Editing an antibody Fv against a Rhodobacterales glycosyltransferase

The target, a family 4 glycosyltransferase or possibly one domain of it: ETALKLMSVGRLVEKTGFDRLIAAMALLPQDLDWHWTHIGGGGLSDLLQDMAEDAGIAQRITWRGACDQPEVIAAMRASDLFVLPSRVAADGDRDGLPNVLMEAASQLLPILSTPVSAIPEFIDSGTHGLLSKDDPKALAEAILSLAHNPKMAQDMAEAALLRLRRDFGMDPGIAQLVTRLDTMLQGS

The starting Fv: VH: EVQLVESGGGLVQPKGSLKLSCAASGFFFDIYSMNWVRQAPGKGLEWVARIEPESEDYATYYADSVKDRFTISRDDSQSMLYLQMNNLKTEDTAMYYCVREFLGREGNDLVTFFSYWGQGTLVTVSA VL: DIQMTQSTSSLSASLGDRVTISCRASQDISKYLNWYQQKPDGTVKVLIYYASNLKSGVPSRFSGSGSGTDYSLTISNLEQEDIATYFCQQTYSLPPTFGGGTKLEIK

Predicted starting complex, target first:
Amino acid sequence: ETALKLMSVGRLVEKTGFDRLIAAMALLPQDLDWHWTHIGGGGLSDLLQDMAEDAGIAQRITWRGACDQPEVIAAMRASDLFVLPSRVAADGDRDGLPNVLMEAASQLLPILSTPVSAIPEFIDSGTHGLLSKDDPKALAEAILSLAHNPKMAQDMAEAALLRLRRDFGMDPGIAQLVTRLDTMLQGS
Amino acid sequence: EVQLVESGGGLVQPKGSLKLSCAASGFFFDIYSMNWVRQAPGKGLEWVARIEPESEDYATYYADSVKDRFTISRDDSQSMLYLQMNNLKTEDTAMYYCVREFLGREGNDLVTFFSYWGQGTLVTVSA
Amino acid sequence: DIQMTQSTSSLSASLGDRVTISCRASQDISKYLNWYQQKPDGTVKVLIYYASNLKSGVPSRFSGSGSGTDYSLTISNLEQEDIATYFCQQTYSLPPTFGGGTKLEIK
């Protein structure tokens, strides 16, 4: 009902696709109130910040640099949507299943990502989150869909948490995050 | 530090061919629509051609005056834009500009403009 | 094609003057109208997009207005660096077309 709070976590390099995300944010309707917080740095940081300035949206983005896991989790709890616009780099370089997707799922944070690398092994699009093409128009449409359908977004976040518990619960770090979230929900 | 540097212009006879190049740097080339715009000596600006990024299947569009004679293309791995010009006519004599298109939004409307222009390369078609 | 007409091809004014350049479209273009500046050395940059939005980095003495078929670019407090040719452009439909240009000279 207030500003849509997006966040992302990742290195600022070609394969993480944040250039596509900046272009997508520039396509969102002007009357949509949003703010985007990015955690992480990298070799493309200056170029991406220049791109945001050129697009006229720099004042709506917070670039936090590197943060430890407790800071990342706190940012996720303060956010409405997690975006990871991963792509395959020109040399075929790709990530495995990023821990940040599992961290977002553990915090009931709705996920928008792309169908690259191992991401579809965790996220069935339309069930556990949305998987969009990595082009700016597709990302913008997906963000708009989630912004306008918060119940759908929350239902998907709940399904992602359930899948995380069932299929990935053997990971001690993931189990700890899920246990902390359960404690918070019971105490609220 | 967006840079667009055109090359390949020169003097050519009617019905001849010429290929223009544009080297792009300082921005993420592969997500932008790219255009060629020309200006005949002492005249105004005329849009020539557009090529979309890969996300739009590299769709191409041409002004009627050059359709079937000119071909726009791009090489995203090298950040290069090209214009192949065939069957040249004297009215094709112009300074040719490489142009980056910006796509954004104002209210609910999608808006575009030519955000960066190169310095141009001169093509002279003369018998 | 949509024709764009700049009825004034050349304009002379003094430093500090307020200058208005007109542009008319052959049909309603719903504010899909941009303004470009071409300096004498040939360099071109966008000043105004969507009829009235000032591009980042462009001095605030430039402003745009208009709707429908009639648009204008206004330069207040004219400066020496404003010597240029000014072009309007519609982006309502393909092909994107330009006006004939208005050359601004300072006395």

The site comprised helical target residues, including D19, R20, A23, L44, L47, L48, M51, D54 and P136, and loop residues L28 to D31 and D135. Numbering is sequential along each chain, and binder residues are marked VH or VL. Every structure and outcome here was computed, not measured. Each trial edited the incumbent, the best design up to that point.

Trial 1 made VH S55Y in CDR-H2, where serine lay against target D135. The variant's predicted affinity increased. Tyrosine kept that contact and reached target P136, probably because a broad ring packs well against proline. It became the incumbent.

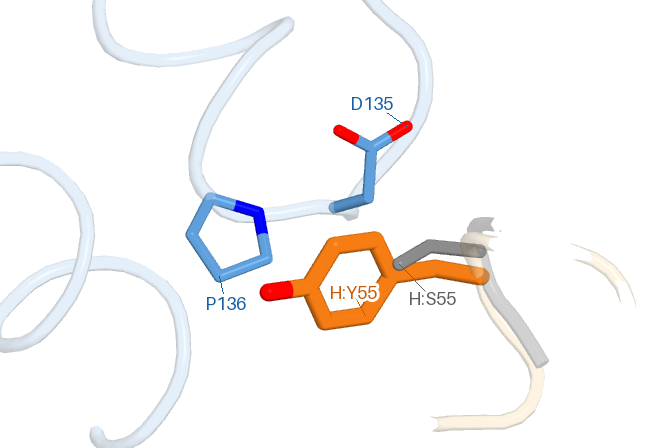
VH S55Y beside target D135 and P136, with the old side chain gray, the new one orange and target residues blue. Only one of the repeated predictions is pictured each time, with dashes for its possible hydrogen bonds; the text follows the consensus of the predictions, so the two can differ.

Trial 2 made VH F28V in CDR-H1, where phenylalanine nestled among target D19, L44, L47, L48 and M51. The predicted effect on binding was strongly detrimental. No reliable pose emerged, so new contacts could not be read. Valine was presumably too short to fill this largely hydrophobic patch.

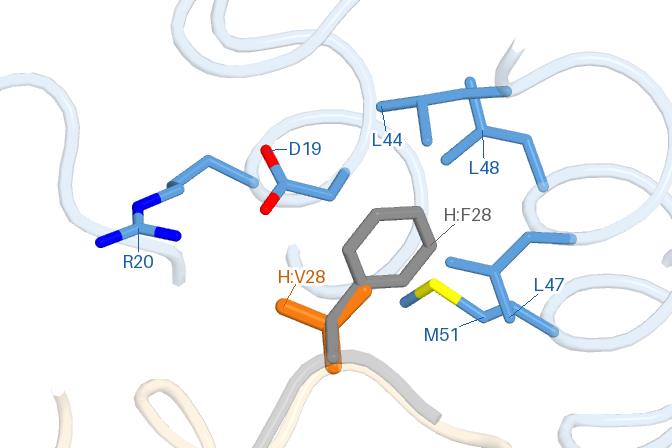
VH F28V with target D19, R20, L44, L47, L48 and M51.

Trial 3 made VH E106P in CDR-H3, replacing a glutamate hydrogen-bonded to target Q30. The edit was predicted to strengthen the interaction, and was kept. Proline only grazed Q30, but VH L103 gained packing on target A23 and VH Y116 on target D54. VH D30 lost its salt bridge to target R87, and VH R105 its backbone bond to target Q30. Proline may have stiffened the loop in a better-fitting shape.

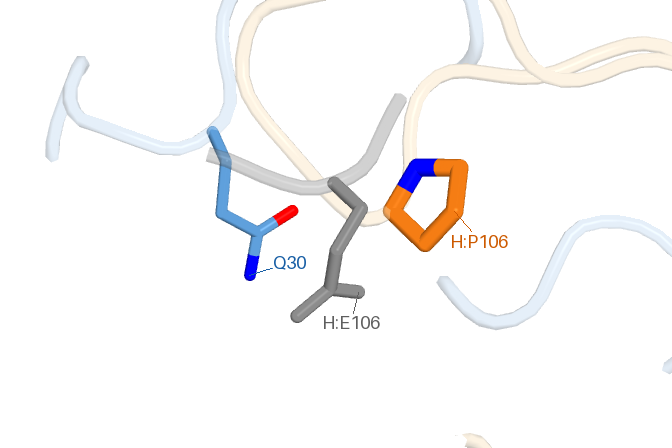
VH E106P near target Q30, with the old binder laid onto the new pose.

Trial 4 made VH F28D, again replacing the ring among the target's leucines and M51. It was flagged for a large predicted affinity loss. The complex had no trustworthy pose. A short, charged side chain likely suited neither those greasy residues nor the acidic target D19.

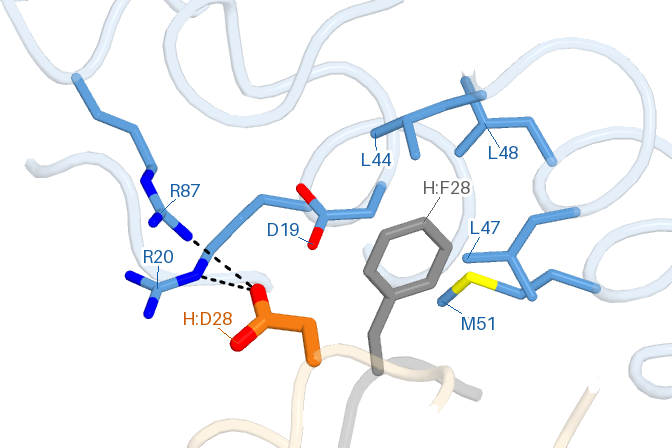
VH F28D with target D19, R20, L44, L47, L48, M51 and R87.

Trial 5 made VH G104S in CDR-H3, where glycine brushed target A26. Following this edit, the target was expected to be bound worse than by the incumbent. Serine skimmed target A26, L27 and Q30, while VH L103 came off target A23. The loop may need glycine's backbone freedom to seat that leucine.

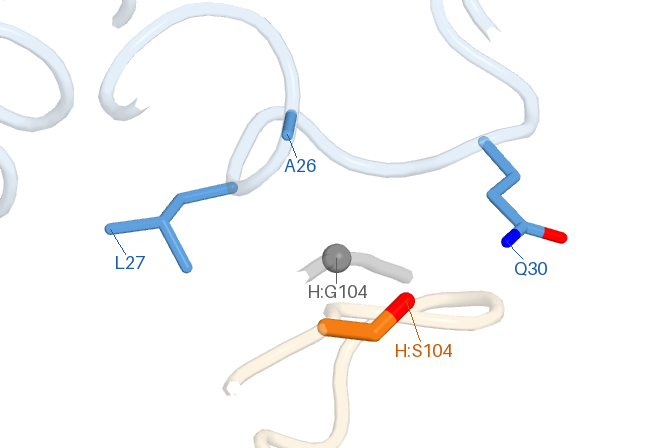
VH G104S with target A26, L27 and Q30.

Trial 6 made VH N108R in CDR-H3. Asparagine had hydrogen-bonded to the backbone of target Q30 and D31 and to the D31 side chain. Predicted affinity decreased. Arginine formed a salt bridge with D31, and VH D30 regained target R87, but the asparagine's bonds disappeared, as did packing of VH I31 on target M51 and VH L103 on target A23. Charge pairing apparently could not replace a compact amide's fit.

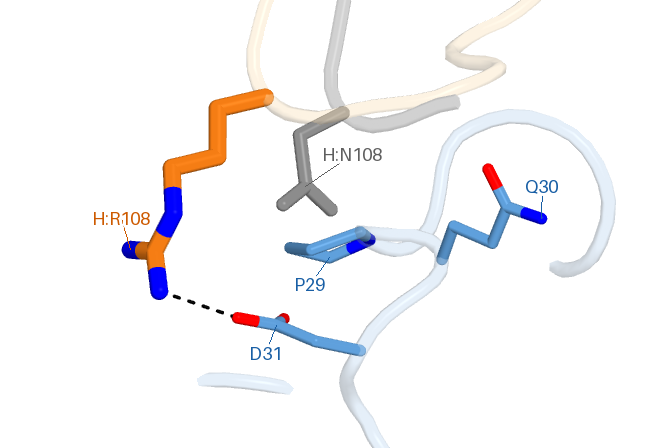
VH N108R with target P29, Q30 and D31.

Trial 7 made VH G26Y in CDR-H1, where glycine just reached target L47. The computed effect on binding was about neutral, and the incumbent stayed. Tyrosine made the same marginal contact, suggesting an edge position with room for a ring but little use for one.

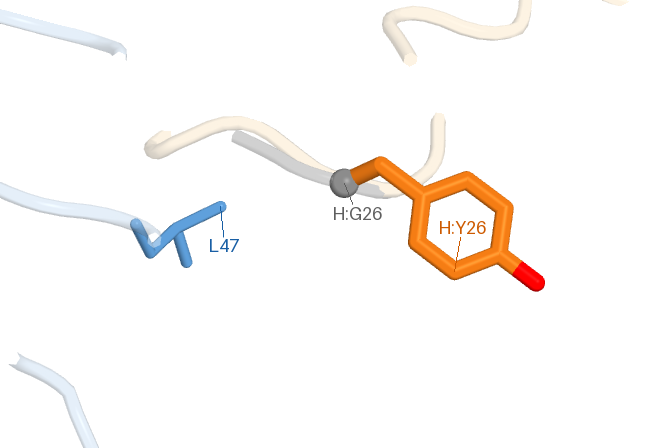
VH G26Y near target L47.

Trial 8 combined VH F28Y, in the hydrophobic patch, with VH L110N, at a CDR-H3 leucine that grazed target L27. Together they were predicted to weaken the interaction greatly. Tyrosine kept the ring's contacts except target L44, and asparagine made no lasting contact. VH D30 also moved away from the like charge of target D19. This trial alone could not divide the blame.

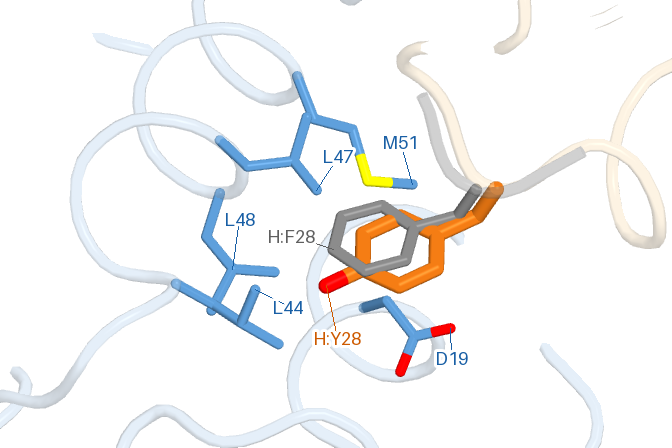
VH F28Y with target D19, L44, L47, L48 and M51.

Trial 9 combined VH I31L in CDR-H1 with VH D109E in CDR-H3. Isoleucine had rested on target D19, R20, A23 and M51, while aspartate had no stable contact. The pair was flagged for a predicted affinity gain and carried forward. Leucine exchanged A23 for target P136, and glutamate still held nothing steadily. VH Y32 gained target M51, and VH R105 recovered its backbone bond to target Q30. Leucine's different branching may have improved the fit, but neither edit was tested alone.

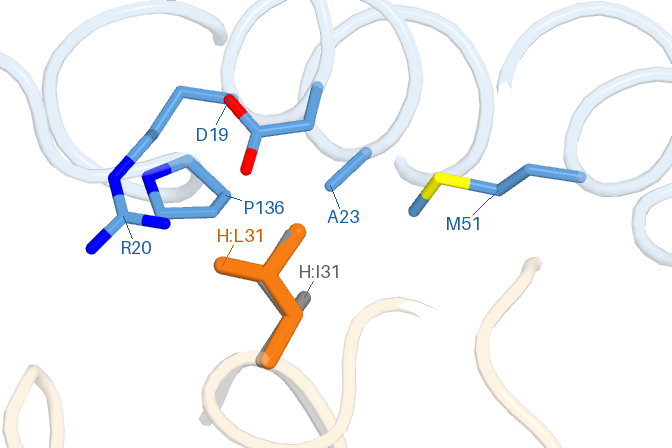
VH I31L with target D19, R20, A23, M51 and P136.

Trial 10 made VH F27L in CDR-H1, where phenylalanine only brushed target L47. The target was then expected to be bound far worse than by the incumbent. Leucine kept no contact. VH Y32 left target M51, VH L103 left target A23 and VH R105 lost its backbone bond to target A26, although VL K55 gained a salt bridge with target D54. So faint a direct contact explains little; the ring may instead brace CDR-H1 from within.

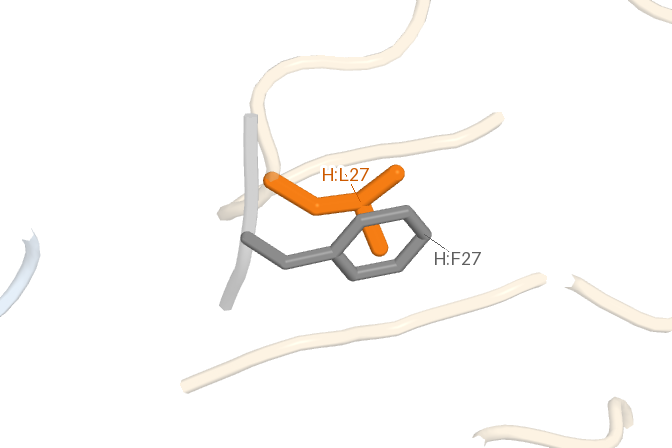
VH F27L, with no target residue close enough to be drawn.

Trial 11 made VH G104N, at the glycine now skimming target A26 and L27. Modelled affinity decreased. Asparagine kept both light contacts, but VH L31 and Y32 lost target M51, and VH L103 lost target A23. As with serine, a side chain here seemed to unsettle packing elsewhere.

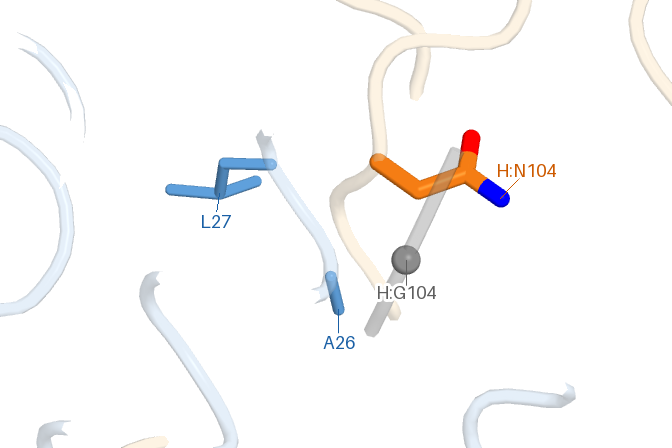
VH G104N with target A26 and L27.

Trial 12 made VH R105V in CDR-H3. Arginine had lain along target L27 and P29, hydrogen-bonded to the L27 backbone, and used its own backbone to bond with target A26 and Q30. The predicted effect was detrimental. Valine retained only the L27 packing and the Q30 bond, and VH N108 lost its hold on target D31. Arginine's length and hydrogen-bond donors probably helped fasten the two loops together.

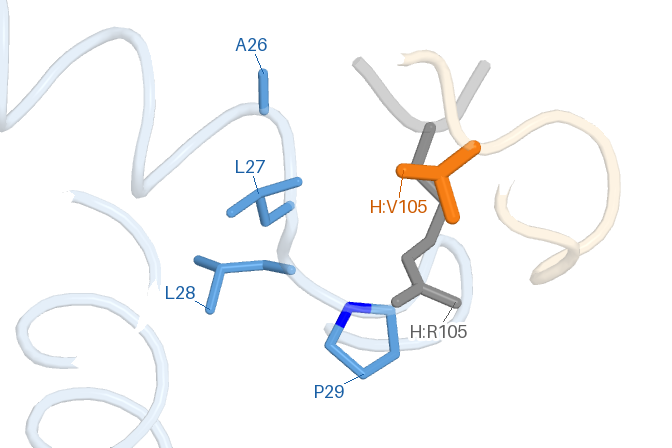
VH R105V with target A26, L27, L28 and P29.

Trial 13 made VH P106E, restoring glutamate where proline grazed target Q30. The reversal was predicted to weaken the interaction greatly. The hydrogen bond to Q30 returned, as did the salt bridge from VH D30 to target R87. However, VH Y32 lost target M51, VH L103 lost target A23, and VH N108 lost the target Q30 backbone. This supported the idea that loop shape outweighed those polar contacts.

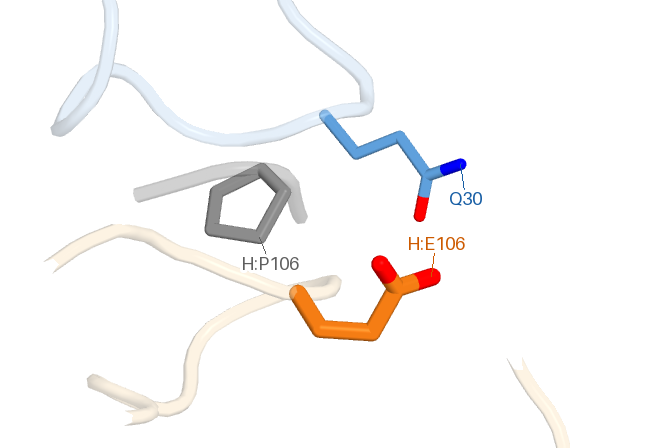
VH P106E near target Q30, with the old binder laid onto the new pose.

Trial 14 combined VH F102Y and VH G104S in CDR-H3. Phenylalanine had rested on target A55, and glycine had skimmed target A26 and L27. The pair was flagged for a large predicted affinity loss. Tyrosine stayed on A55, but serine had no lasting contact. VH Y32, L103 and R105 lost target M51, A23 and A26, respectively. Serine alone had hurt an earlier incumbent, so the tyrosine's share remained unclear.

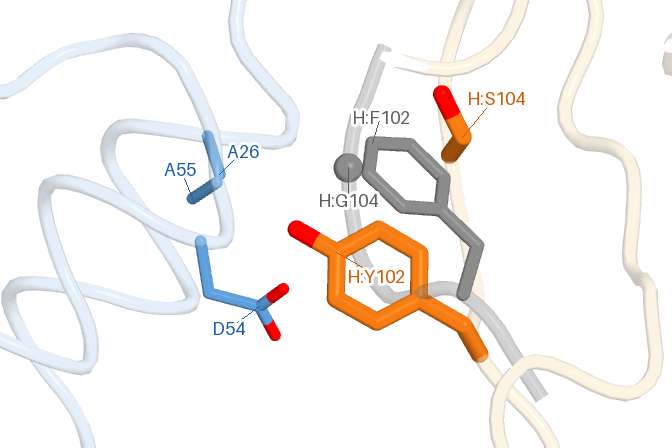
VH F102Y and G104S with target A26, D54 and A55.

Trial 15 made VH G104Y at that same glycine beside target A26 and L27. Binding was expected to be far worse than the incumbent's. Tyrosine hydrogen-bonded to target Q30 and VL K55 paired with target D54, but VH L31 and Y32 left target M51, and VH L103 left target A23. Every replacement for this glycine had cost the A23 contact, suggesting that the loop fitted best without a side chain here.

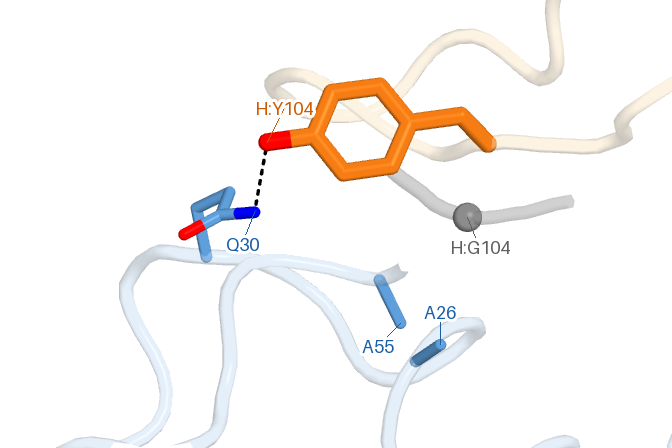
VH G104Y with target A26, Q30 and A55.

Trial 16 made VH L31H, where leucine sat against target D19, R20, M51 and P136. Predicted affinity decreased sharply. Histidine kept only M51. VH Y32, L103 and R105 lost target M51, A23 and Q30, respectively, though VH R105 gained target L28 and VL K55 paired with target D54. A flat, polar ring probably fitted this space less well than an aliphatic side chain.

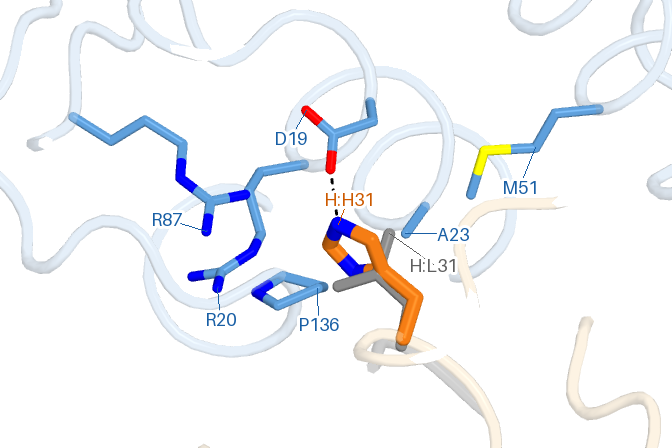
VH L31H with target D19, R20, A23, M51, R87 and P136.

Trial 17 made VH F28Y alone, at the ring contacting target D19, L44, L47, L48 and M51. The predicted effect was strongly detrimental. Tyrosine again missed L44, while VH L31 and Y32 lost target M51 and VH R105 lost its bond to target Q30. Even one added hydroxyl seemed too much for this patch, which could account for trial 8.

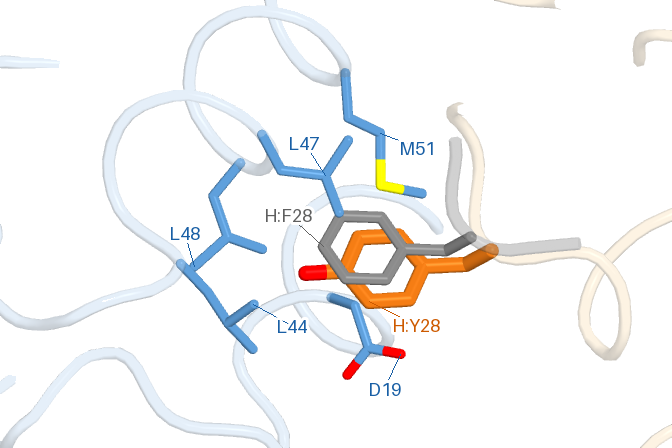
VH F28Y with target D19, L44, L47, L48 and M51.

The best design overall came from trial 9 and carried VH I31L, S55Y, E106P and D109E. It was predicted to bind far better than the starting Fv, with a confidently modelled interface.

Its sequence: VH: EVQLVESGGGLVQPKGSLKLSCAASGFFFDLYSMNWVRQAPGKGLEWVARIEPEYEDYATYYADSVKDRFTISRDDSQSMLYLQMNNLKTEDTAMYYCVREFLGRPGNELVTFFSYWGQGTLVTVSA VL: DIQMTQSTSSLSASLGDRVTISCRASQDISKYLNWYQQKPDGTVKVLIYYASNLKSGVPSRFSGSGSGTDYSLTISNLEQEDIATYFCQQTYSLPPTFGGGTKLEIK

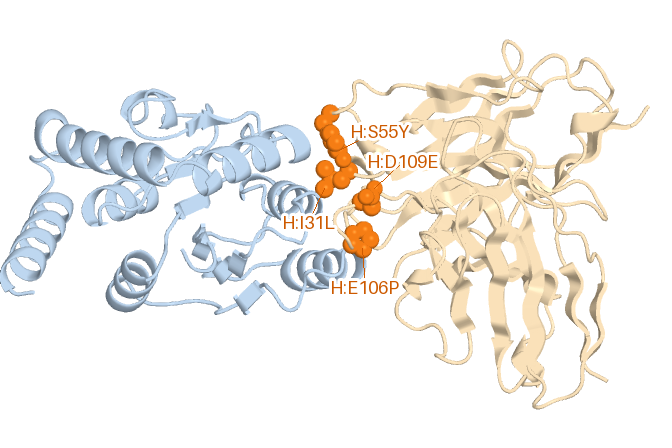
The final complex, with the target pale blue, the binder pale orange and side chains that differ from the start as orange spheres.

For this target, the predictions favored phenylalanine at VH 28 against target L44, L47, L48 and M51, with VH F27 retained beside it. They favored an aliphatic residue at VH 31 and tyrosine at VH 55, both reaching target P136 in the best design. In CDR-H3 they favored VH G104 and P106, apparently to seat VH L103 on target A23, with the long VH R105 and the amide of VH N108 holding target A26 to D31. Salt bridges from VH D30 to target R20 and VH R100 to target D54 were also present, but untested.

The predictions argued against smaller or more polar residues at VH 28, histidine at VH 31, a side chain at VH 104, and giving up close packing around target A23 and M51 for an extra hydrogen bond or salt bridge.